# Designing a minibinder for a bacterial DUF4864 domain-containing protein

Target sequence: MKKIFYITLLILFSFNLKAEMIKPDPSISPIDVILIQLKALQINNTPFIDAGIEQTWEFAHPNNRVYTGPLDNFIRMIKNPSYSMMIDHLEHNIIPVQEQENSSYYFVELTDINGKKFGFEWTVEKVTENGEFKDCWMTVGVSTPMPLSQAS

Starting binder: MKKRVVVFTGDDEKANEKYKKRLEEKGVEVLLRPNATLEEKIEIAKEYPDYKVMFLNPPYERSVQIIERLVQ

In silico complex, binder last:
């Protein structure tokens, strides 16, 4: 009885971690895609190590995944100095620049954990190809950071 | 909309010319804006609302292939 209970608990725990990820859905707006990704990165290690990066990956456009995947490679990419300031960052602001039928362009202001400010160009595209992600908005590109802070 | 892009890129003139021509050969109208500041990018994107904003960055083959897939 105790051994069966322990195995059942482990399965439920693992399944719950996976089931709590937000998935792409046609009802999710392009600005909300960015918001989901940024909010998850703010608490990157909750509920598990790199959960925020995995949530970010859930919304990576198929045309981007060809170059940034698999997930292990994506995790290494986000932890690179070009993007690591997003991990556990303090605040962000999403500024719409251009919103079109299948393409949207945003500027993101981000304050990292040390109070330094960065700008990012963020593009989100609607998937038009048949398949799992059809009609879903997904992030196709994020620029390298533009330092905005003059703090010393 | 027709296949119209504004492409923000850096100062690699040879790459810029090569990949602009490649996109034009596929019937894409390309407005190339090298070395635009953030303020210029925002202003240009608003001035040309019928142009899709694209970025051309190293590695250039990956970057241009993404553009080609998105402009269909």
């Amino acid at each position: 009885m105790k051994k069966i209970f322990y195995i059942t608990l482990l399965i439920l725990f693992s399944f719950n971690l996976k089931a709590e990820m937000i998935k792409p859905d046609p009802s999710i707006s392009p600005i909300d895609v960015i918001l989901i990704q940024l909010k998850a990165l703010q608490i990157n290690n909750t509920p598990f190590i790199d959960a925020g990066i995995e949530q970010t990956w859930e919304f990576a456009h198929p045309n981007n995944r060809v170059y940034t995947g698999p997930l292990d490679n994506f995790i290494r990419m986000i932890k690179n100095p070009s993007y690591s300031m997003m991990i556990d960052h303090l605040e962000h602001n999403i500024i719409p620049v251009q919103e079109q039928e299948n393409s949207s362009y945003y500027f993101v202001e981000l304050t990292d954990i040390n109070g330094k400010k960065f700008g990012f160009e963020w593009t989100v595209e609607k998937v038009t190809e048949n398949g799992e992600f059809k009609d879903c908005w997904m992030t196709v590109g994020v620029s390298t950071p533009m330092p905005l802070s003059q703090a010393s | 909309m027709k296949k119209r892009v504004v492409v923000f890129t850096g100062d690699d003139e040879k790459a810029n010319e090569k990949y602009k021509k490649r996109l034009e050969e596929k019937g894409v109208e390309v407005l190339l804006r090298p070395n635009a500041t953030l303020e210029e990018k925002i202003e240009i994107a608003k001035e040309y609302p019928d142009y899709k904003v694209m970025f051309l960055n190293p590695p250039y083959e990956r970057s241009v292939q993404i553009i080609e897939r998105l402009v269909q």

All structures and binding effects here are computed, and only experiments could confirm them.

## Binder helix 3 and nearby positions

Problem: How does a design with P49V in a loop and R69F in helix 3 compare with the start?

Solution: It scores below the start, which remains the running best. Originally, Pro49 hydrogen-bonds through its backbone to target Gln100, and Arg69 rests against target Asn63. The variant has no reliable pose, so its contacts are unknown. Lost loop rigidity or a hydrophobic ring beside polar asparagine could be responsible.

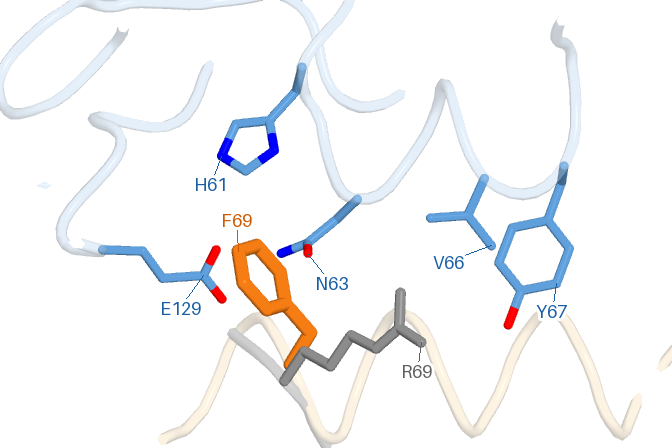
R69F overlaid on the earlier pose near target Asn63 and Tyr67, with the old side chain gray, the new one orange and target residues blue. The close-ups each come from a single predicted structure, whose polar contacts are dashed; the text follows the consensus of the predictions, so the two can differ.

Problem: What happens when R69F accompanies K52G in strand 3?

Solution: Predicted affinity falls. Lys52 lies against target Ser103 and forms a salt bridge with target Glu125. Glycine cannot supply that charge and may loosen the strand, though the variant's placement is uncertain and R69F could contribute.

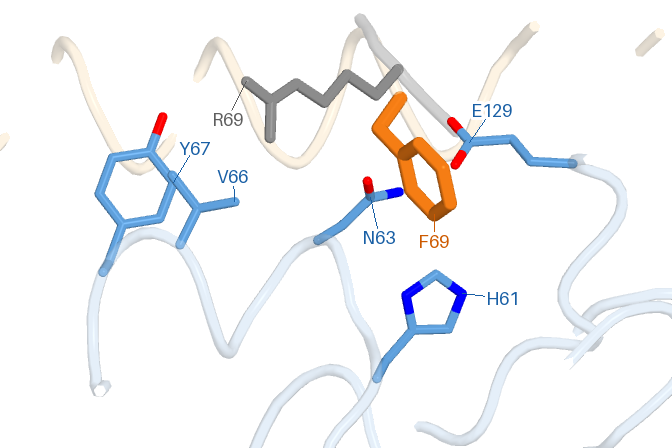
R69F superimposed on the earlier pose, near target Asn63, Val66 and Tyr67.

Problem: How does L38M in helix 2 fare with R69E?

Solution: The predicted effect is negative, and no dependable pose emerges. Leu38 nestles against target Phe107 and Met146. Methionine keeps that hydrophobic character but is more flexible, while Glu69 reverses a charge. Either change might matter.

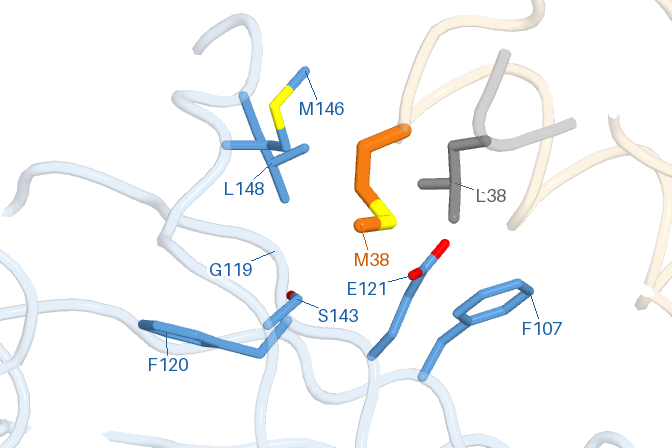
L38M with target Phe107, Glu121 and Met146.

Problem: What if R69E is paired with K52Q?

Solution: This design underperforms in silico, without a trustworthy pose. Glutamine is polar but neutral, so it cannot reproduce the salt bridge to target Glu125. Every design replacing Arg69 so far does worse, which suggests a role for arginine, although each carries another mutation.

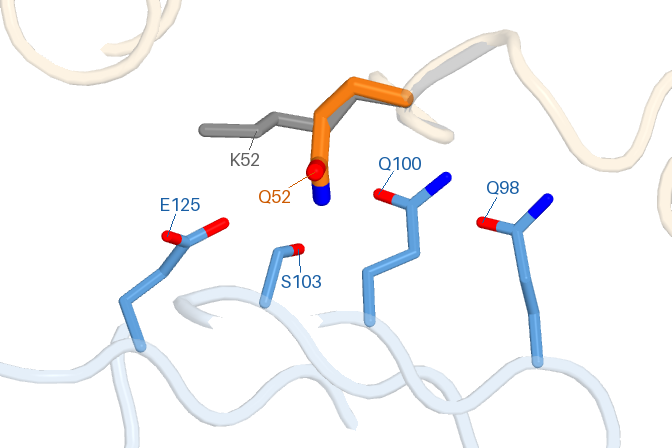
K52Q laid onto the earlier pose beside target Ser103 and Glu125.

## Binder helix 2, strand 3 and the loops

Problem: What does the loop mutation N57G do alone?

Solution: It brings a predicted loss. Asn57 has no consistent target contact in the starting design, and the variant cannot be placed reliably, so contacts do not explain the result.

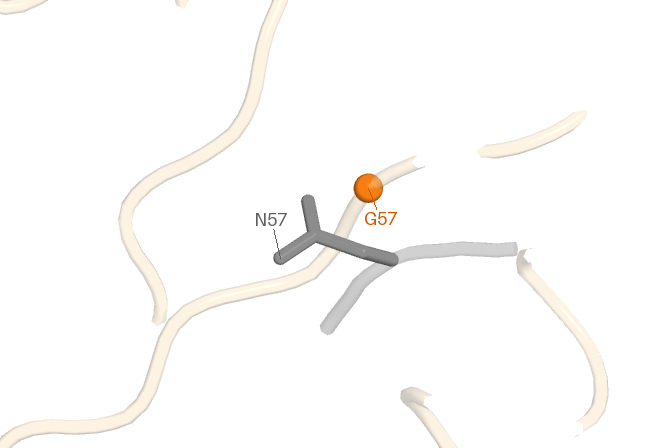
N57G, with no target residue near enough to draw.

Problem: How do K52F and F55S, both in strand 3, affect the design?

Solution: Together they score below the running best. Phe55 lies against target Tyr105 and Glu121, a surface that small, polar serine would probably cover poorly. Phe52 also gives up the charge that pairs with target Glu125. The resulting pose is uncertain.

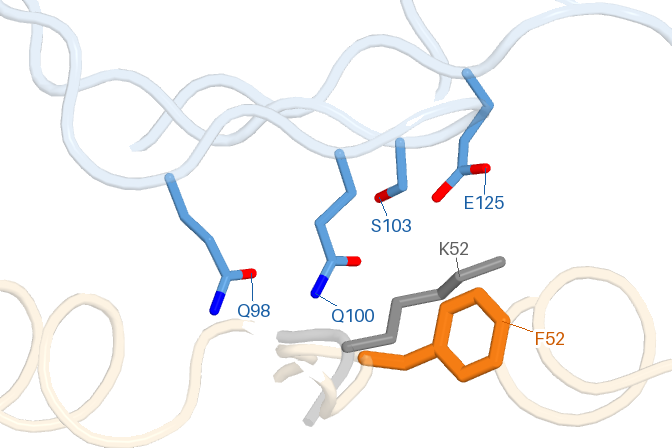
K52F overlaid on the earlier pose near target Ser103 and Glu125.

Problem: What follows from L38F and K41L in helix 2?

Solution: Predicted affinity drops, and the model finds no convincing arrangement. Lys41 both touches target Glu121 and forms a salt bridge with it, which leucine cannot do. A rigid ring at position 38 may also crowd target Phe107.

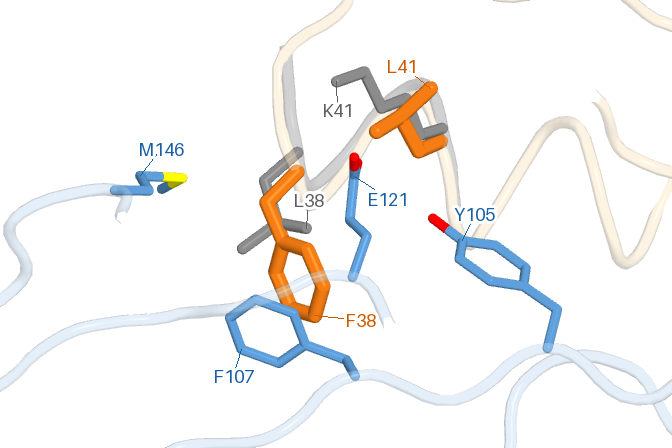
L38F and K41L superimposed on the earlier pose, with target Phe107, Glu121 and Met146.

Problem: What does I42M do in the same helix?

Solution: It gives a predicted gain and is carried forward as the running best. Both Ile42 and Met42 pack against target Val97, a natural hydrophobic partner. The partner is unchanged, so the contacts leave the gain unexplained.

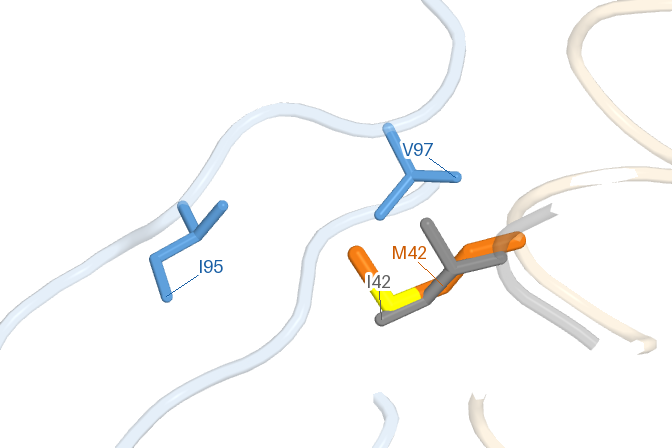
I42M beside target Ile95 and Val97.

Problem: How does L38G fare with Q72N at the binder's C-terminus?

Solution: Predicted affinity falls sharply, and the pose becomes unreliable. In the running best, Leu38 touches target Phe107 and Glu121, while Gln72 has no stable partner. Glycine removes the hydrophobic side chain and tends to destabilize helices, making L38G the likelier cause.

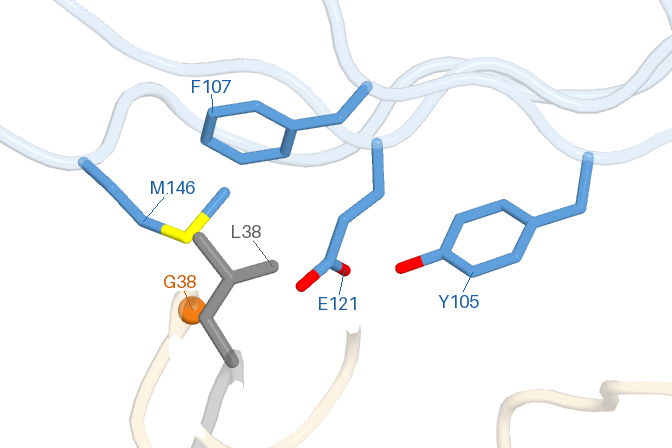
L38G with target Phe107 and Glu121.

Problem: What about L38A with the loop mutation D50P?

Solution: The design scores far below the running best and has no clear pose. Alanine suits a helix but may be too short to reach target Phe107. Asp50 only grazes target Gln100, yet proline could distort the loop leading into strand 3.

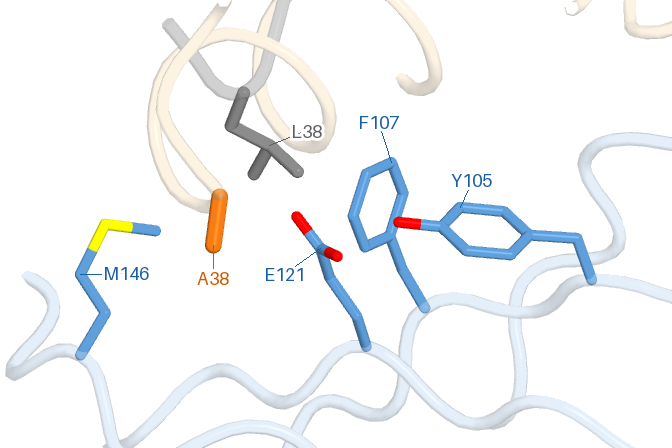
L38A near target Tyr105 and Phe107.

## Binder strand 3 and its surroundings

Problem: What is the effect of Y48H in the loop and V53N in strand 3?

Solution: The pair produces a large predicted loss. Tyr48 now merely brushes target Gln98, whereas Val53 sits against target Tyr105. The new pose is unresolved, but polar asparagine plausibly suits both that aromatic ring and the strand less well than valine.

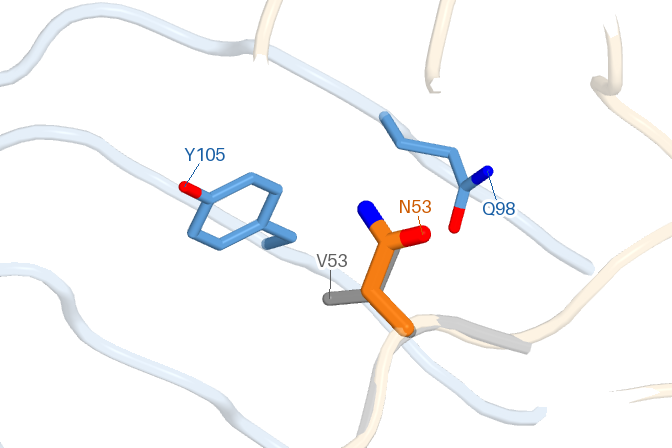
V53N laid onto the earlier pose beside target Gln98 and Tyr105.

Problem: How does K41L perform alongside F55V?

Solution: It underperforms badly in silico, with no dependable placement. Phe55 here spans target Tyr105, Glu121 and Thr123. Valine is hydrophobic but probably too small to cover them, and Leu41 again removes the charge facing Glu121.

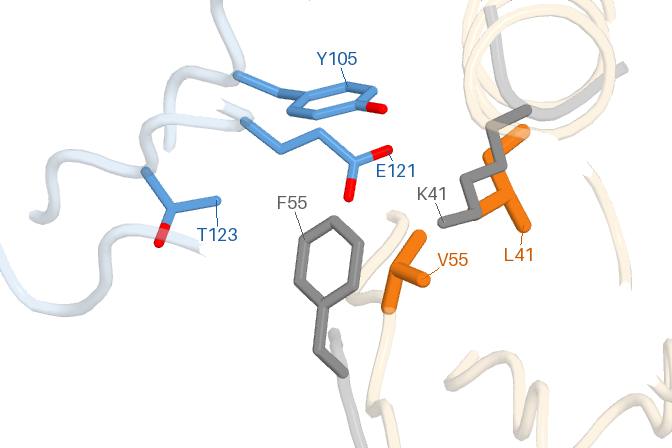
F55V and K41L overlaid on the earlier pose, with target Tyr105, Glu121 and Thr123.

Problem: What happens with K41Y and, in helix 3, L70M?

Solution: The predicted effect is strongly negative. Tyrosine can hydrogen-bond but cannot replace the salt bridge from Lys41 to target Glu121. Leu70 rests on target Glu125 and Val140, where methionine might fit differently. The pose is uncertain, and neither mutation can be singled out.

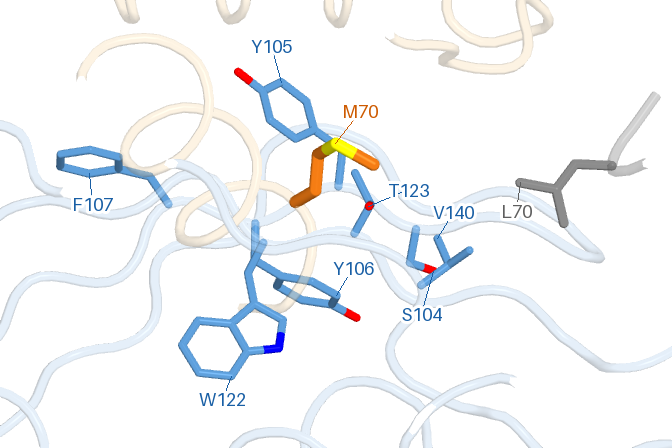
L70M superimposed on the earlier pose near target Thr123 and Val140.

Problem: How does K52H combine with Q65W in helix 3?

Solution: Predicted affinity falls steeply, leaving no credible pose. Histidine is shorter than lysine and mostly neutral, so it is probably a poor partner for target Glu125. Gln65 hydrogen-bonds to target Tyr67, a contact that bulky tryptophan may disrupt.

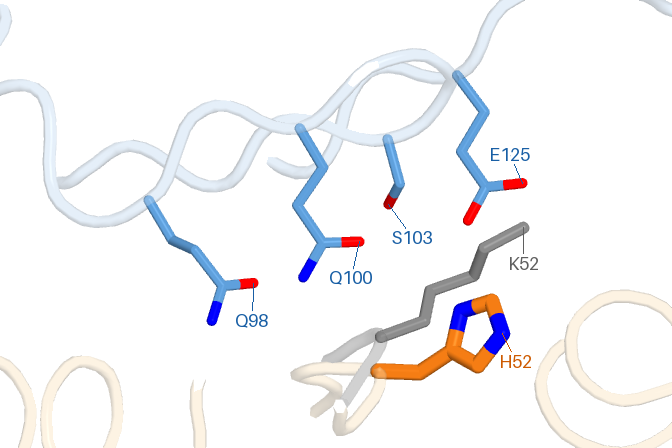
K52H beside target Ser103 and Glu125.

Problem: What do L31I in strand 2 and V53M in strand 3 do together?

Solution: The design scores far above the running best and replaces it. Neither Leu31 nor Ile31 touches the target consistently. Where Val53 meets only target Tyr105, the longer Met53 also reaches Val97 and Gln98, and forms a backbone hydrogen bond to Gln98.

The surrounding interface shifts too. Binder Phe8 now meets target Tyr105, while binder Phe55 leaves that ring and gains target Gly141 and Val142. Binder Leu38 loses target Glu121, and binder Ala45 loses target Tyr105. Methionine's broader hydrophobic reach plausibly helps, although Ile31 may contribute through the fold.

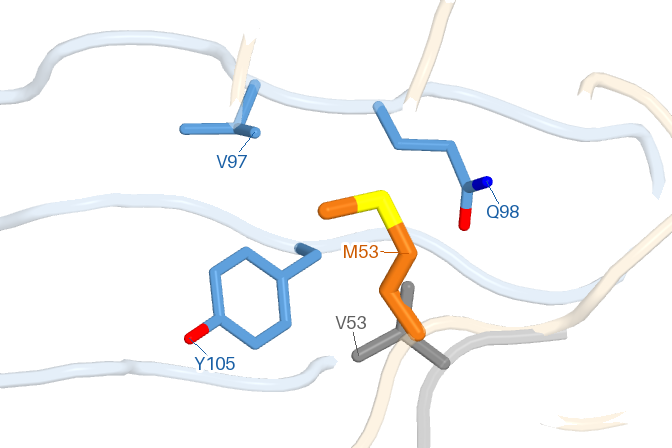
V53M with target Val97, Gln98 and Tyr105.

Problem: How do the loop mutations P49Q and N57H compare with this running best?

Solution: They cause a large predicted loss. Gln49 keeps the backbone hydrogen bond to target Gln100. Asn57 by now touches target Ser143 and hydrogen-bonds to the backbone of target Thr144, whereas His57 packs against both without that bond. Histidine's bulk or the loss of proline's rigidity may be the cost.

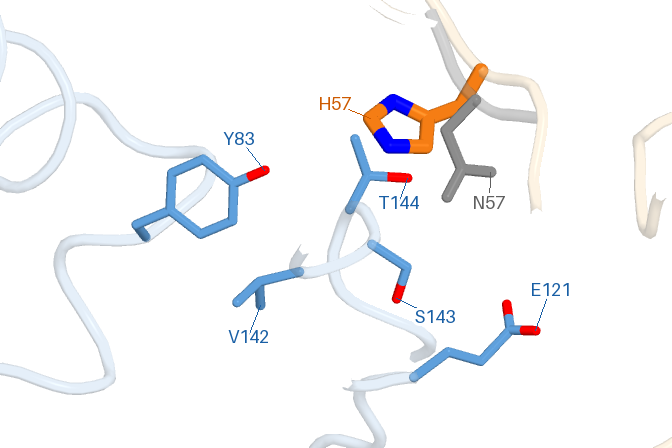
N57H near target Val142, Ser143 and Thr144.

Problem: What happens when M42I, which restores the original residue, accompanies N57G?

Solution: Predicted affinity rises, and this design becomes the running best. Met42 has only glancing contact with target Ile95, Pro96 and Val97, while Ile42 packs against Val97. Gly57 gives up the contacts with target Ser143 and Thr144, so that hydrogen bond appears dispensable. Binder Phe55 also regains target Tyr105.

Neither mutation can take sole credit. Earlier, N57G alone is unfavorable and methionine outperforms isoleucine at position 42 in silico, so these preferences seem to depend on the surrounding sequence.

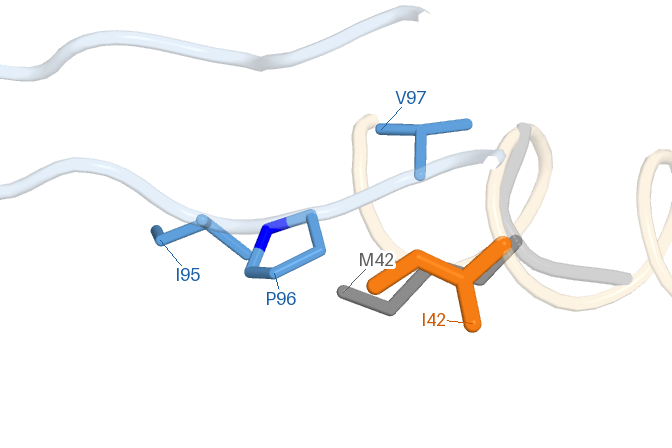
M42I beside target Ile95, Pro96 and Val97.

## The whole interface

This last design is the best overall. It carries L31I, V53M and N57G, scores far above the start and has a confidently predicted interface.

Final binder: MKKRVVVFTGDDEKANEKYKKRLEEKGVEVILRPNATLEEKIEIAKEYPDYKMMFLGPPYERSVQIIERLVQ

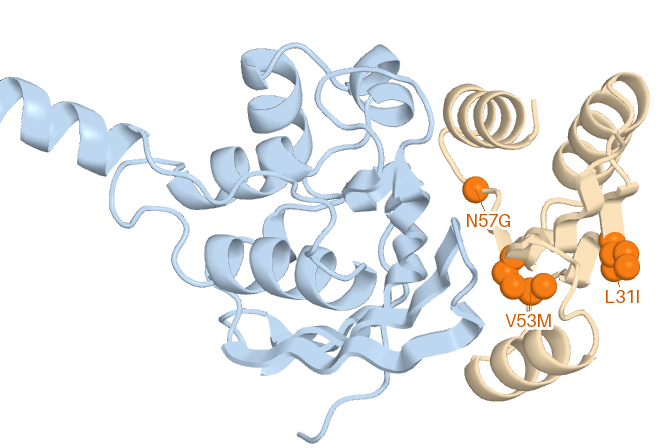
The final complex, with the target pale blue, the binder pale orange and side chains that differ from the start as orange spheres.

The predictions favor hydrophobic side chains across the target's strands. Binder Met53 meets target Gln98 and Tyr105, and Phe8 joins it on that ring. Binder Phe55 covers target Tyr105, Glu121, Thr123 and Gly141 through Ser143. From helix 2, Leu38 meets target Ile95 and Phe107, while Ile42 and Ala45 rest on target Val97. From helix 3, Leu70 lies against target Glu125 and Val140.

They also favor keeping the polar partners: binder Lys41 for target Glu121, Lys52 for target Glu125, and Arg69 for hydrogen bonds to target Asn63 and Tyr67. Binder Arg62, Gln65 and Ile66 pack around Tyr67 as well. Backbone hydrogen bonds from binder Pro49, Tyr51 and Met53 secure target Gln98 and Gln100.

The predictions disfavor removing those positive charges, shrinking Leu38 or Phe55, replacing Pro49, or putting asparagine at position 53. These warnings come from paired mutations, so each is tentative. Positions 42 and 57 are best judged in the context of the full design.